The starting design is a 79-residue minibinder set against a PKD domain-containing protein from Brevibacterium. All structures here are predictions, and changes in binding are a computational model's assessment of those interfaces, not measurements.

Target sequence: MTNRRTAFWADASVRYIDLTLFDIPVRVRATPVAYAWDFGDGTTERTTSPGSRPRSVQDARIHHTYSEPGIVTVTLTTYYAGMYSVDGGPWLTIPGQAAVPSAPLELEVFRYHRFLVEEDCLDSPDSPDCSAPEG

Starting design: NEANAPMTLTLAVDDDDEEEKLALAKWPLLAEARKRIKARGLRSVPVLIRVRKNGEVRERRGTVYMDENGDVYLEEEEQ

The two are predicted to dock like this:
């Protein structure tokens, strides 16, 4: 066995929030459009796909292999395109994107001492090879 | 002075979504602050951010500045 992959995926749901500005109701609609992954070992990756929970680590769309054991801090930054509506009025486009970092995920990377074993993330969601940063 | 009245943002949050909702709510705050700065010939406007969580309201003060390119930035005061 030659590789120990860790699978990653993100929540890609559209976000709606309600707030007031000068006591006037405002609604925000934020759509995720890009993802910046910081795997905590000096490696970063940018994707336009959130990935998905794979059936096995071998099938992971977004994955990373750690070369050193220890604890790493994984962070996901989700970029949103957005619109807002003031007092039920027309949807206004906000130029640019909003970057929303996840809470840090501390991930323990273990040194391999035995056979590599393929993990099924659907059947073993708590496997150390199957992780989703909290959003 | 009407030019110095703070822009007040109020937002209700839960324990597990405060950071996300605040980040997204600042978006329309910045956009509307930019309009106010331009309309009144200012360079900045004061803001007040009220967060309601579990029946408790907390406030943070800040300022939105506009640079020479028309881009806006929020600086929040430490609690």
């Amino acid at each position: 066995m030659t590789n120990r992959r860790t699978a990653f995926w993100a929540d890609a749901s559209v976000r709606y929030i309600d707030l007031t500005l000068f006591d006037i109701p405002v609604r925000v609609r934020a759509t995720p459009v890009a993802y910046a992954w910081d795997f905590g070992d000096g490696t970063t990756e940018r994707t336009t796909s959130p990935g998905s929970r794979p059936r096995s680590v071998q099938d992971a769309r977004i994955h990373h292999t750690y070369s050193e054991p220890g604890i790493v801090t994984v962070t996901l930054t989700t970029y949103y395109a957005g619109m807002y509506s003031v007092d039920g009025g027309p949807w206004l486009t906000i130029p640019g994107q909003a970057a929303v970092p996840s809470a840090p995920l501390e991930l323990e990377v273990f040194r391999y001492h035995r056979f590599l074993v393929e993990e099924d993330c659907l059947d073993s969601p708590d496997s150390p090879d199957c992780s989703a940063p909290e959003g | 002075n009407e030019a110095n009245a703070p822009m007040t943002l109020t937002l209700a949050v839960d324990d597990d979504d405060e950071e996300e909702k605040l980040a997204l709510a600042k978006w329309p705050l910045l956009a509307e602050a930019r309009k106010r700065i331009k309309a009144r010939g200012l360079r900045s406007v004061p803001v007040l951010i009220r967060v309601r969580k579990n029946g408790e309201v907390r406030e943070r003060r800040g300022t939105v500045y506009m640079d020479e390119n028309g881009d806006v930035y929020l600086e929040e005061e430490e609690q």

The binder's first strand pairs with the target, its T8 and T10 making backbone hydrogen bonds to target F22 and T20. Its first helix lies across the target's sheet, from a salt bridge between binder E20 and target R15, through a largely hydrophobic middle, to a hydrogen bond between binder E32 and target Y84. Each step mutates the incumbent, the best binder so far.

## Step 1: L9M

Binder L9, in the first strand, rests against target L19 and L21. With methionine there, predicted affinity falls, and the incumbent stays. M9 only grazes target F22, and the backbone bonds from binder T8 and T10 give way to one from binder A12. Leucine may help hold the strands in register.

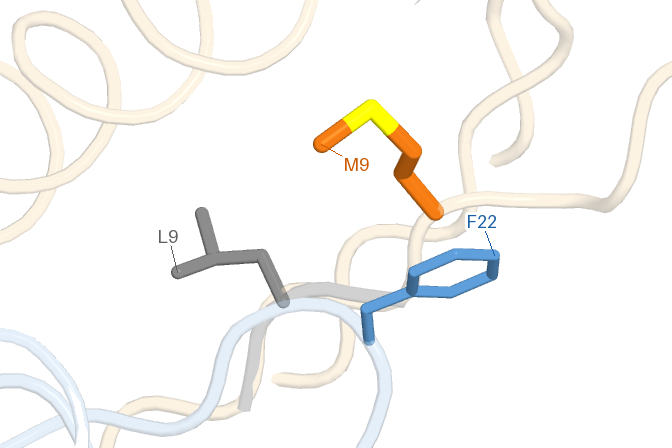
L9M near target F22, with the old binder overlaid on the new pose: old side chain gray, new one orange, target residues blue. Throughout, dashed lines are the polar contacts of just the one model drawn; a bond that most other predictions lack is treated as absent in the text.

## Step 2: K21Y, L24I, R36I

On the helix, K21 touches target I17, L24 touches target R15, I17, A30 and Y80, and R36 touches target F22. The trio brings a predicted loss and is dropped. Y21 and I36 keep the old partners, while I24 trades target R15 and Y80 for V100. That trade may matter, but no mutation is isolated.

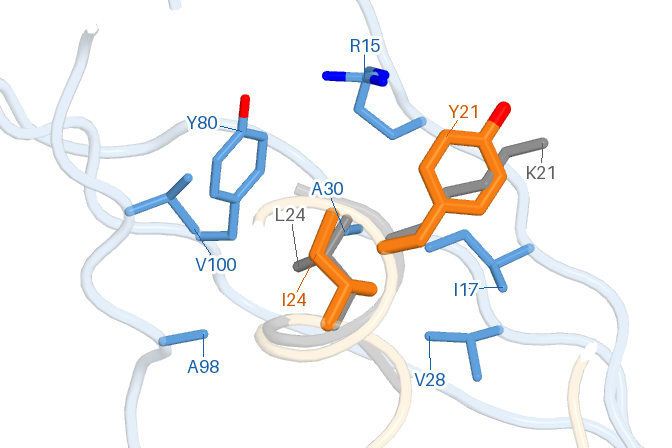
L24I and K21Y with target R15, I17, A30, Y80 and V100.

## Step 3: W27F

Binder W27 lies against target Y80, A81, G82, I94, Q97 and A98. Phenylalanine is predicted to be advantageous and joins the incumbent. The smaller ring keeps only target I94, Q97 and A98, so the contacts do not explain the gain.

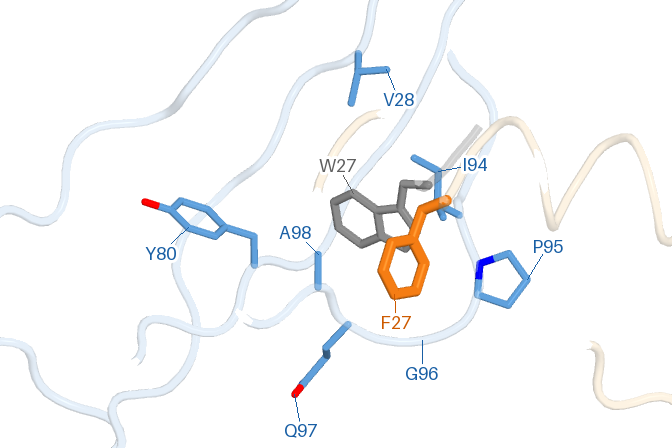
W27F with target Y80, I94, Q97 and A98.

## Step 4: F27W, P28V, K35R

Binder F27 meets target I94, Q97 and A98; P28 meets target L19, V26, V28 and Y84; and K35 hydrogen-bonds to target Y84. Predicted affinity rises, and all three mutations carry forward. W27 regains its broad footprint and bonds to the backbone of target P95. Binder V28 keeps target V28 and Y84, which R35 merely brushes. Removing proline may ease the helix, though credit cannot be divided.

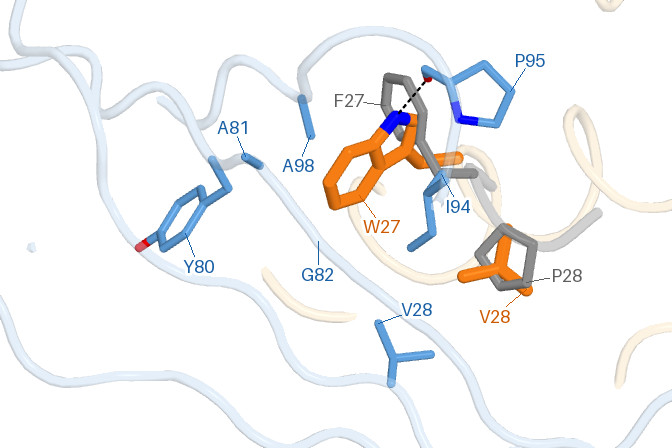
F27W and P28V with target V28, Y80, I94 and P95.

## Step 5: L24F

Binder L24 now sits among target I17, A30, Y80 and V100. Phenylalanine is predicted to be tolerated, and leucine is retained. The ring adds target R15 and A98, so the site seems to have spare room that is not worth filling.

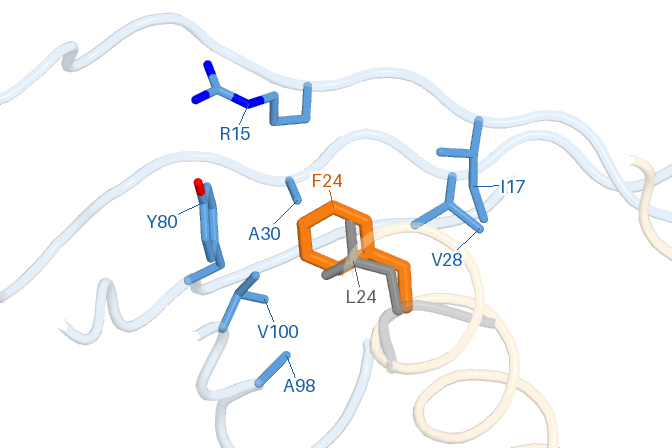
L24F with target R15, I17, A30, Y80, A98 and V100.

## Step 6: M7R

Binder M7, in the first strand, leans on target F22. Arginine causes a large predicted loss and is discarded. It hardly reaches that ring, and the pairing slips: binder T10 now bonds to target F22 instead of T20. Methionine's nonpolar contact probably anchors this end of the strand.

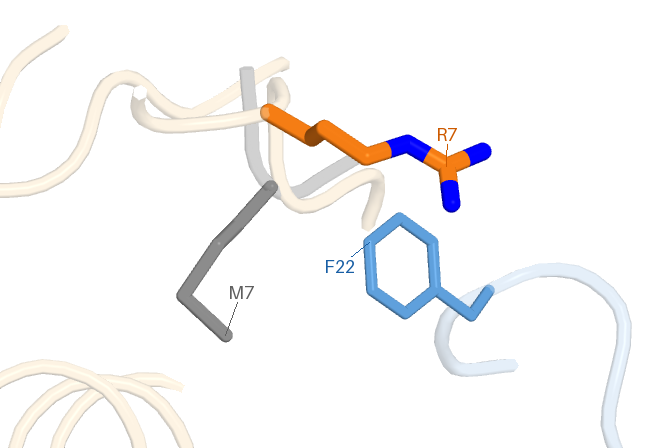
M7R near target F22, with the old binder overlaid on the new pose.

## Step 7: E2R, L9I, A25G

Binder E2, in a loop, has no steady partner; L9 touches target L19 and L21; and A25 skims target L19. Predicted affinity holds level, so the incumbent stands. R2 reaches target F22, I9 keeps only target L19, and G25 stays marginal. Small effects could be cancelling.

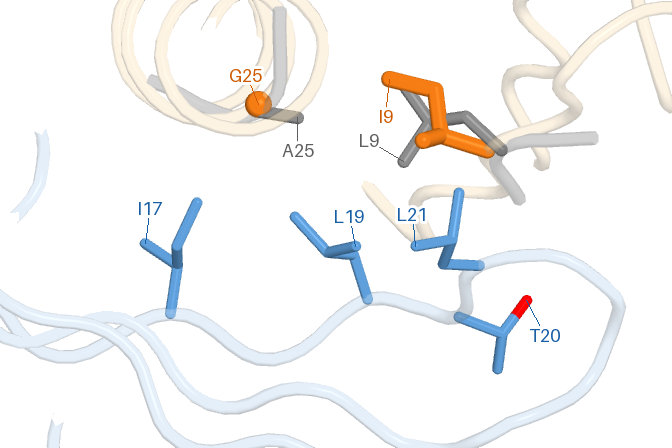
L9I and A25G with target I17, L19 and L21.

## Step 8: L11E

Binder L11 makes only glancing contact with target D18 and L19. Glutamate is predicted to be severely damaging and is not kept. E11 stays in light contact with target I17, D18 and L19. A negative charge beside an aspartate and nonpolar side chains is the likely cost.

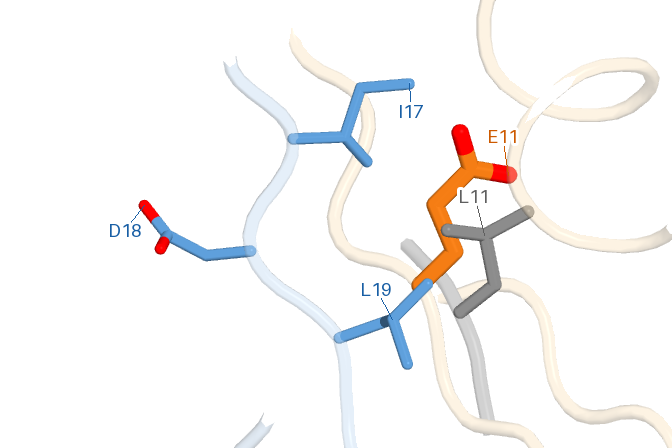
L11E with target I17, D18 and L19.

## Step 9: L9H

Histidine replaces the binder leucine that rests on target L19 and L21. Predicted affinity falls sharply, and L9 stays. H9 finds no steady partner, the pose shifts, and the backbone bonds to target T20 and F22 vanish. A polar ring appears unable to supply the hydrophobic support this pairing needs.

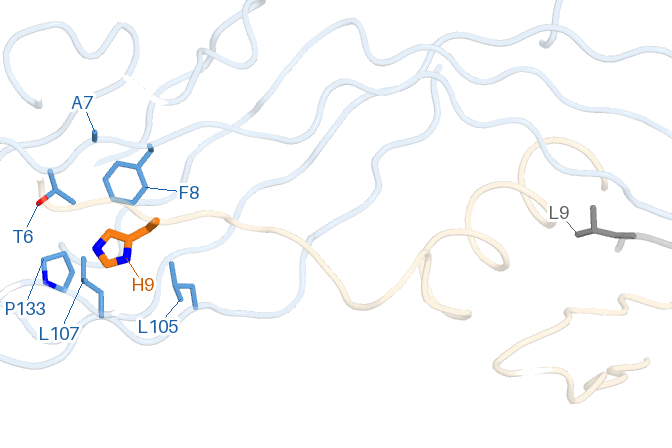
L9H with target T6, A7, F8, L105, L107 and P133, the old binder overlaid on the new pose.

## Step 10: E2Y, L24V, E32Q

Binder E2 is free of the target, L24 contacts target I17, A30, Y80 and V100, and E32 touches target L21 and hydrogen-bonds to target Y84. The result is a predicted loss, leaving the incumbent in place. Y2 stays free and Q32 preserves the old contacts, but V24 reaches only target I17 and V28. As in step 2, a β-branched residue at 24 loses target Y80, a plausible but unproven cause.

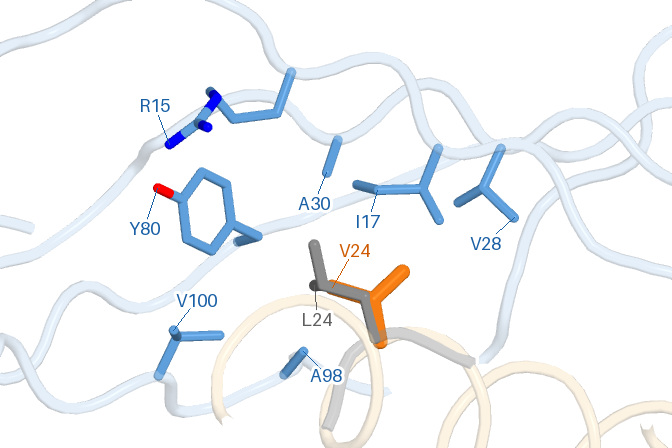
L24V with target I17, V28, A30, Y80 and V100.

## Step 11: V28F

Binder V28 touches target V28 and Y84. Phenylalanine gives a predicted gain and enters the incumbent. Its ring spans target L19, V26, V28, Y84 and I94, probably filling a hydrophobic hollow that valine left partly empty. Binder E20 and R35 also gain hydrogen bonds to target Y80 and Y84 respectively, while binder E32 loses some packing against the latter.

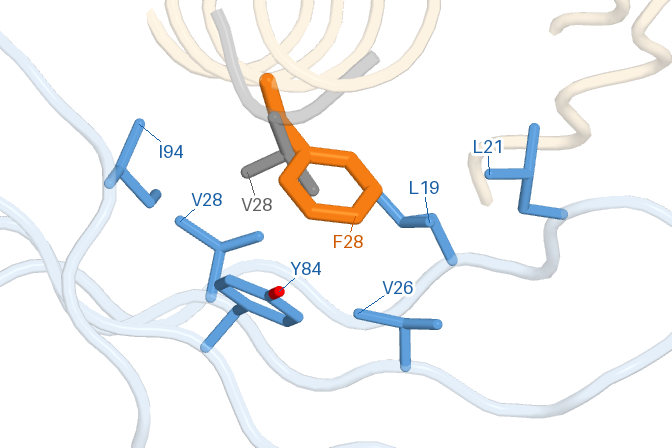
V28F with target L19, V26, V28, Y84 and I94.

## Step 12: L11M, W27F, R36Y

Binder L11 grazes target I17, D18 and L19; W27 covers target A81, G82, I94, Q97 and A98; and R36 meets target F22. The combination is predicted to be neutral and is set aside. M11 settles against target L19, F27 trades target A81 and G82 for G96, and Y36 keeps target F22. Binder R35 loses its hydrogen bond, apparently at little net cost.

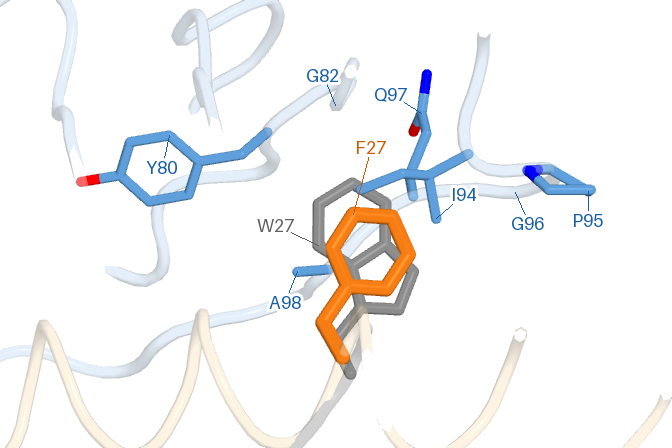
W27F with target G82, I94, G96, Q97 and A98.

## Step 13: P6M, L9Y, A31E

Binder P6 brushes target F22, L9 rests on target L19, and A31 lightly touches target I94 and P95. Predicted affinity falls, so none is adopted. M6 remains peripheral, Y9 switches to target L21 as binder M7 loses it, and E31 presses against target I94. Either a crowded strand or a charge beside isoleucine could be responsible.

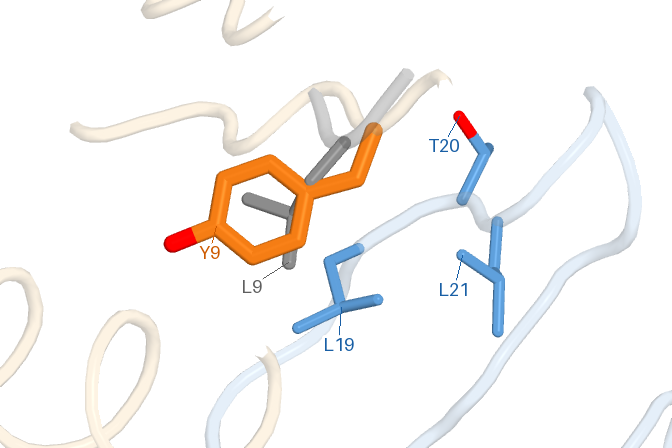
L9Y with target L19, T20 and L21.

## Step 14: W27F, E32Q, R36Q

Binder W27 occupies its patch around target I94, E32 touches target L21 and bonds to target Y84, and R36 lies against target F22. Predicted affinity barely moves, and the incumbent remains. F27 sits as in step 12, Q32 loses the hydrogen bond, and Q36 only skims target F22. Neither weakened contact seems essential here.

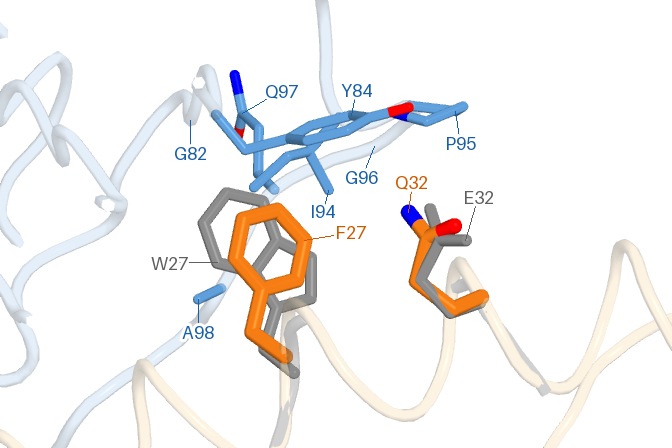
W27F and E32Q with target Y84, I94, Q97 and A98.

## Step 15: R36Y

Binder R36, whose partner is target F22, changes alone. Tyrosine is predicted to be tolerated but is not carried forward. It meets the same ring, suggesting that an aromatic face and arginine's long side chain serve about equally.

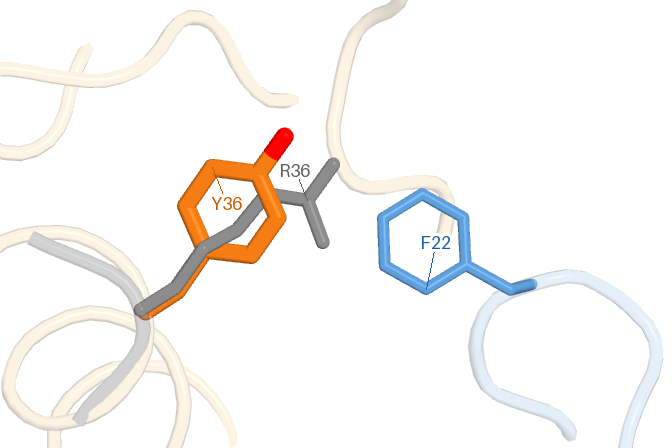
R36Y beside target F22.

## Step 16: W27F, F28G, E32F

Binder W27 borders target I94, F28 fills the hollow between target L19 and Y84, and E32 bonds to target Y84. Together the mutations are predicted to be damaging and are rejected. F27 keeps broad contact and F32 spreads over target L21, V26, Y84 and V86, but G28 scarcely touches target V28 and I94. Emptying the hollow, with a residue that also favors helices poorly, probably outweighs the added packing.

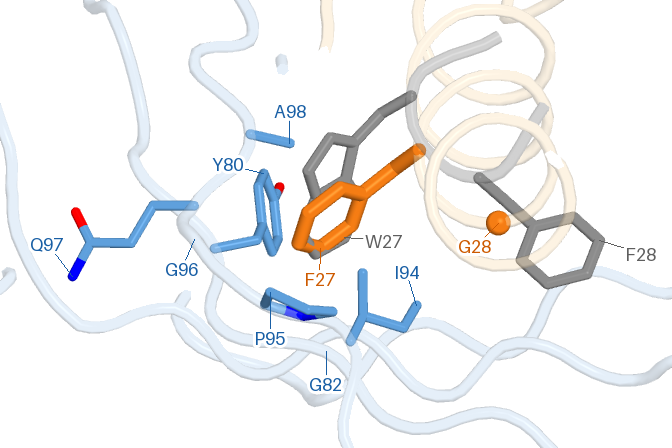
W27F and F28G with target Y80, G82, I94, Q97 and A98.

## Step 17: A25M, F28Q, R35F

Binder A25 skims target L19, F28 sits in its hollow, and R35 hydrogen-bonds to target Y84. A large predicted loss follows, and the incumbent is unchanged. No reliable pose emerges, so new contacts cannot be read. Polar glutamine in a hydrophobic site is one suspect among the three.

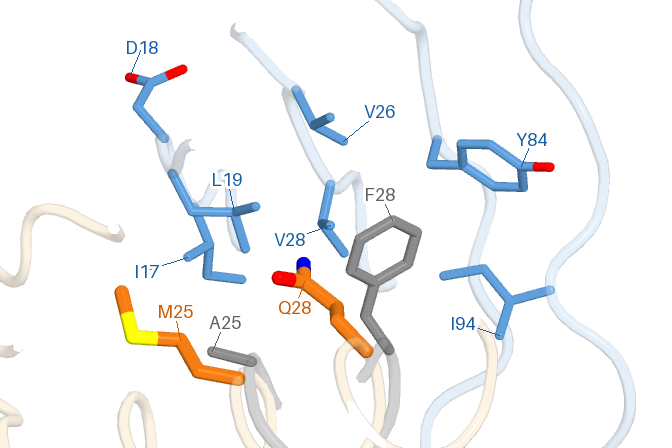
F28Q and A25M with target L19, V26, V28, Y84 and I94, the variant overlaid on the earlier design's pose.

## Step 18: W27F

Only binder W27, against target A81, G82, I94, Q97 and A98, is replaced. Predicted affinity is essentially unchanged, and tryptophan stays. F27 exchanges target A81 for G96 and keeps the rest. The gain of step 3 does not recur, so it may have depended on the neighboring proline.

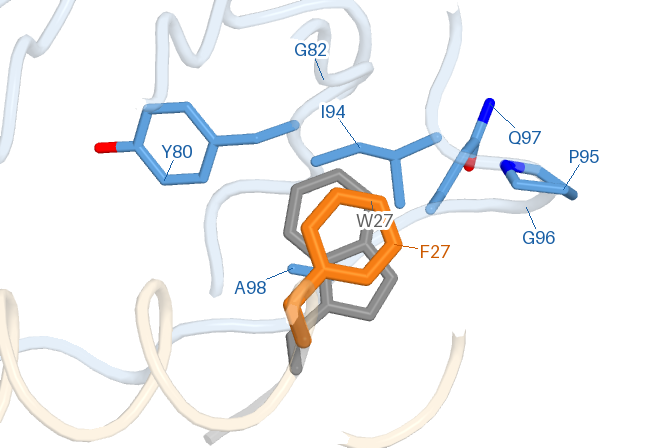
W27F with target G82, I94, G96, Q97 and A98.

## Step 19: L11M

Binder L11 lightly contacts target I17, D18 and L19. Methionine brings neither a predicted gain nor a loss, and is not adopted. It lies more firmly against target L19; set beside step 8, this suggests that staying nonpolar matters more than closer contact.

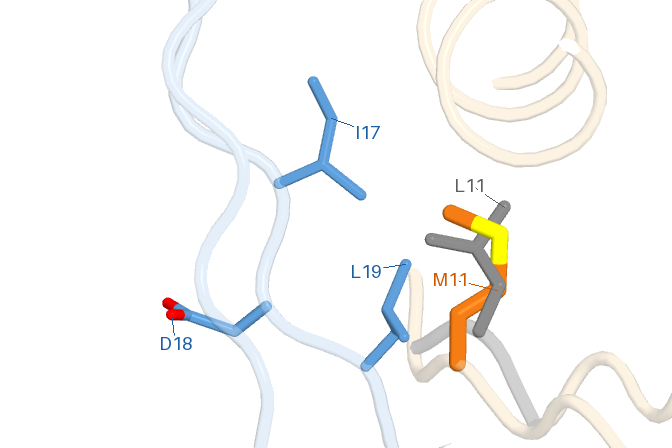
L11M with target I17, D18 and L19.

## What the target favors

The best design overall comes from step 11. It differs from the start by P28F and K35R, with a confidently modelled interface and much higher predicted affinity.

Final design: NEANAPMTLTLAVDDDDEEEKLALAKWFLLAEARRRIKARGLRSVPVLIRVRKNGEVRERRGTVYMDENGDVYLEEEEQ

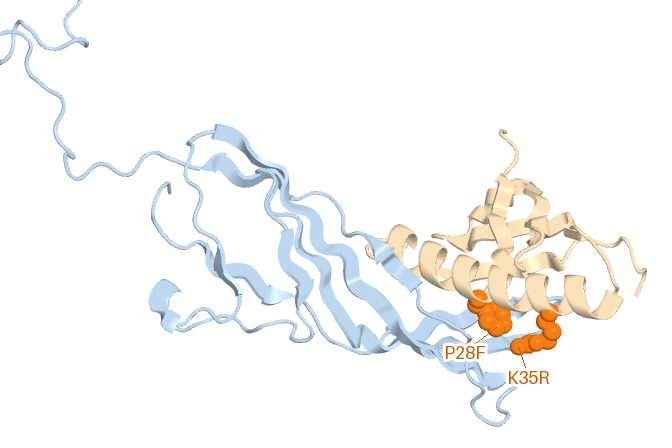
The final complex, target pale blue and binder pale orange, with side chains that differ from the start as orange spheres.

The predictions favor a binder strand paired through T8 and T10 with target F22 and T20, supported by methionine at 7, leucine at 9 and a nonpolar residue at 11. Arginine at 7, histidine or methionine at 9, and glutamate at 11 are best avoided.

On the binder helix, they favor phenylalanine at 28, reaching target L19, V26, V28, Y84 and I94; glycine and glutamine there appear only in losing combinations. Position 27 accepts either tryptophan or phenylalanine against target I94, Q97 and A98. Position 24 suits leucine or phenylalanine, which reach target Y80, while isoleucine and valine are suspect.

Around this core, binder E20 pairs with target R15, and binder E32 and R35 hydrogen-bond to target Y84, although each of the latter bonds can be lost with little predicted change. Position 36 takes arginine or tyrosine against target F22.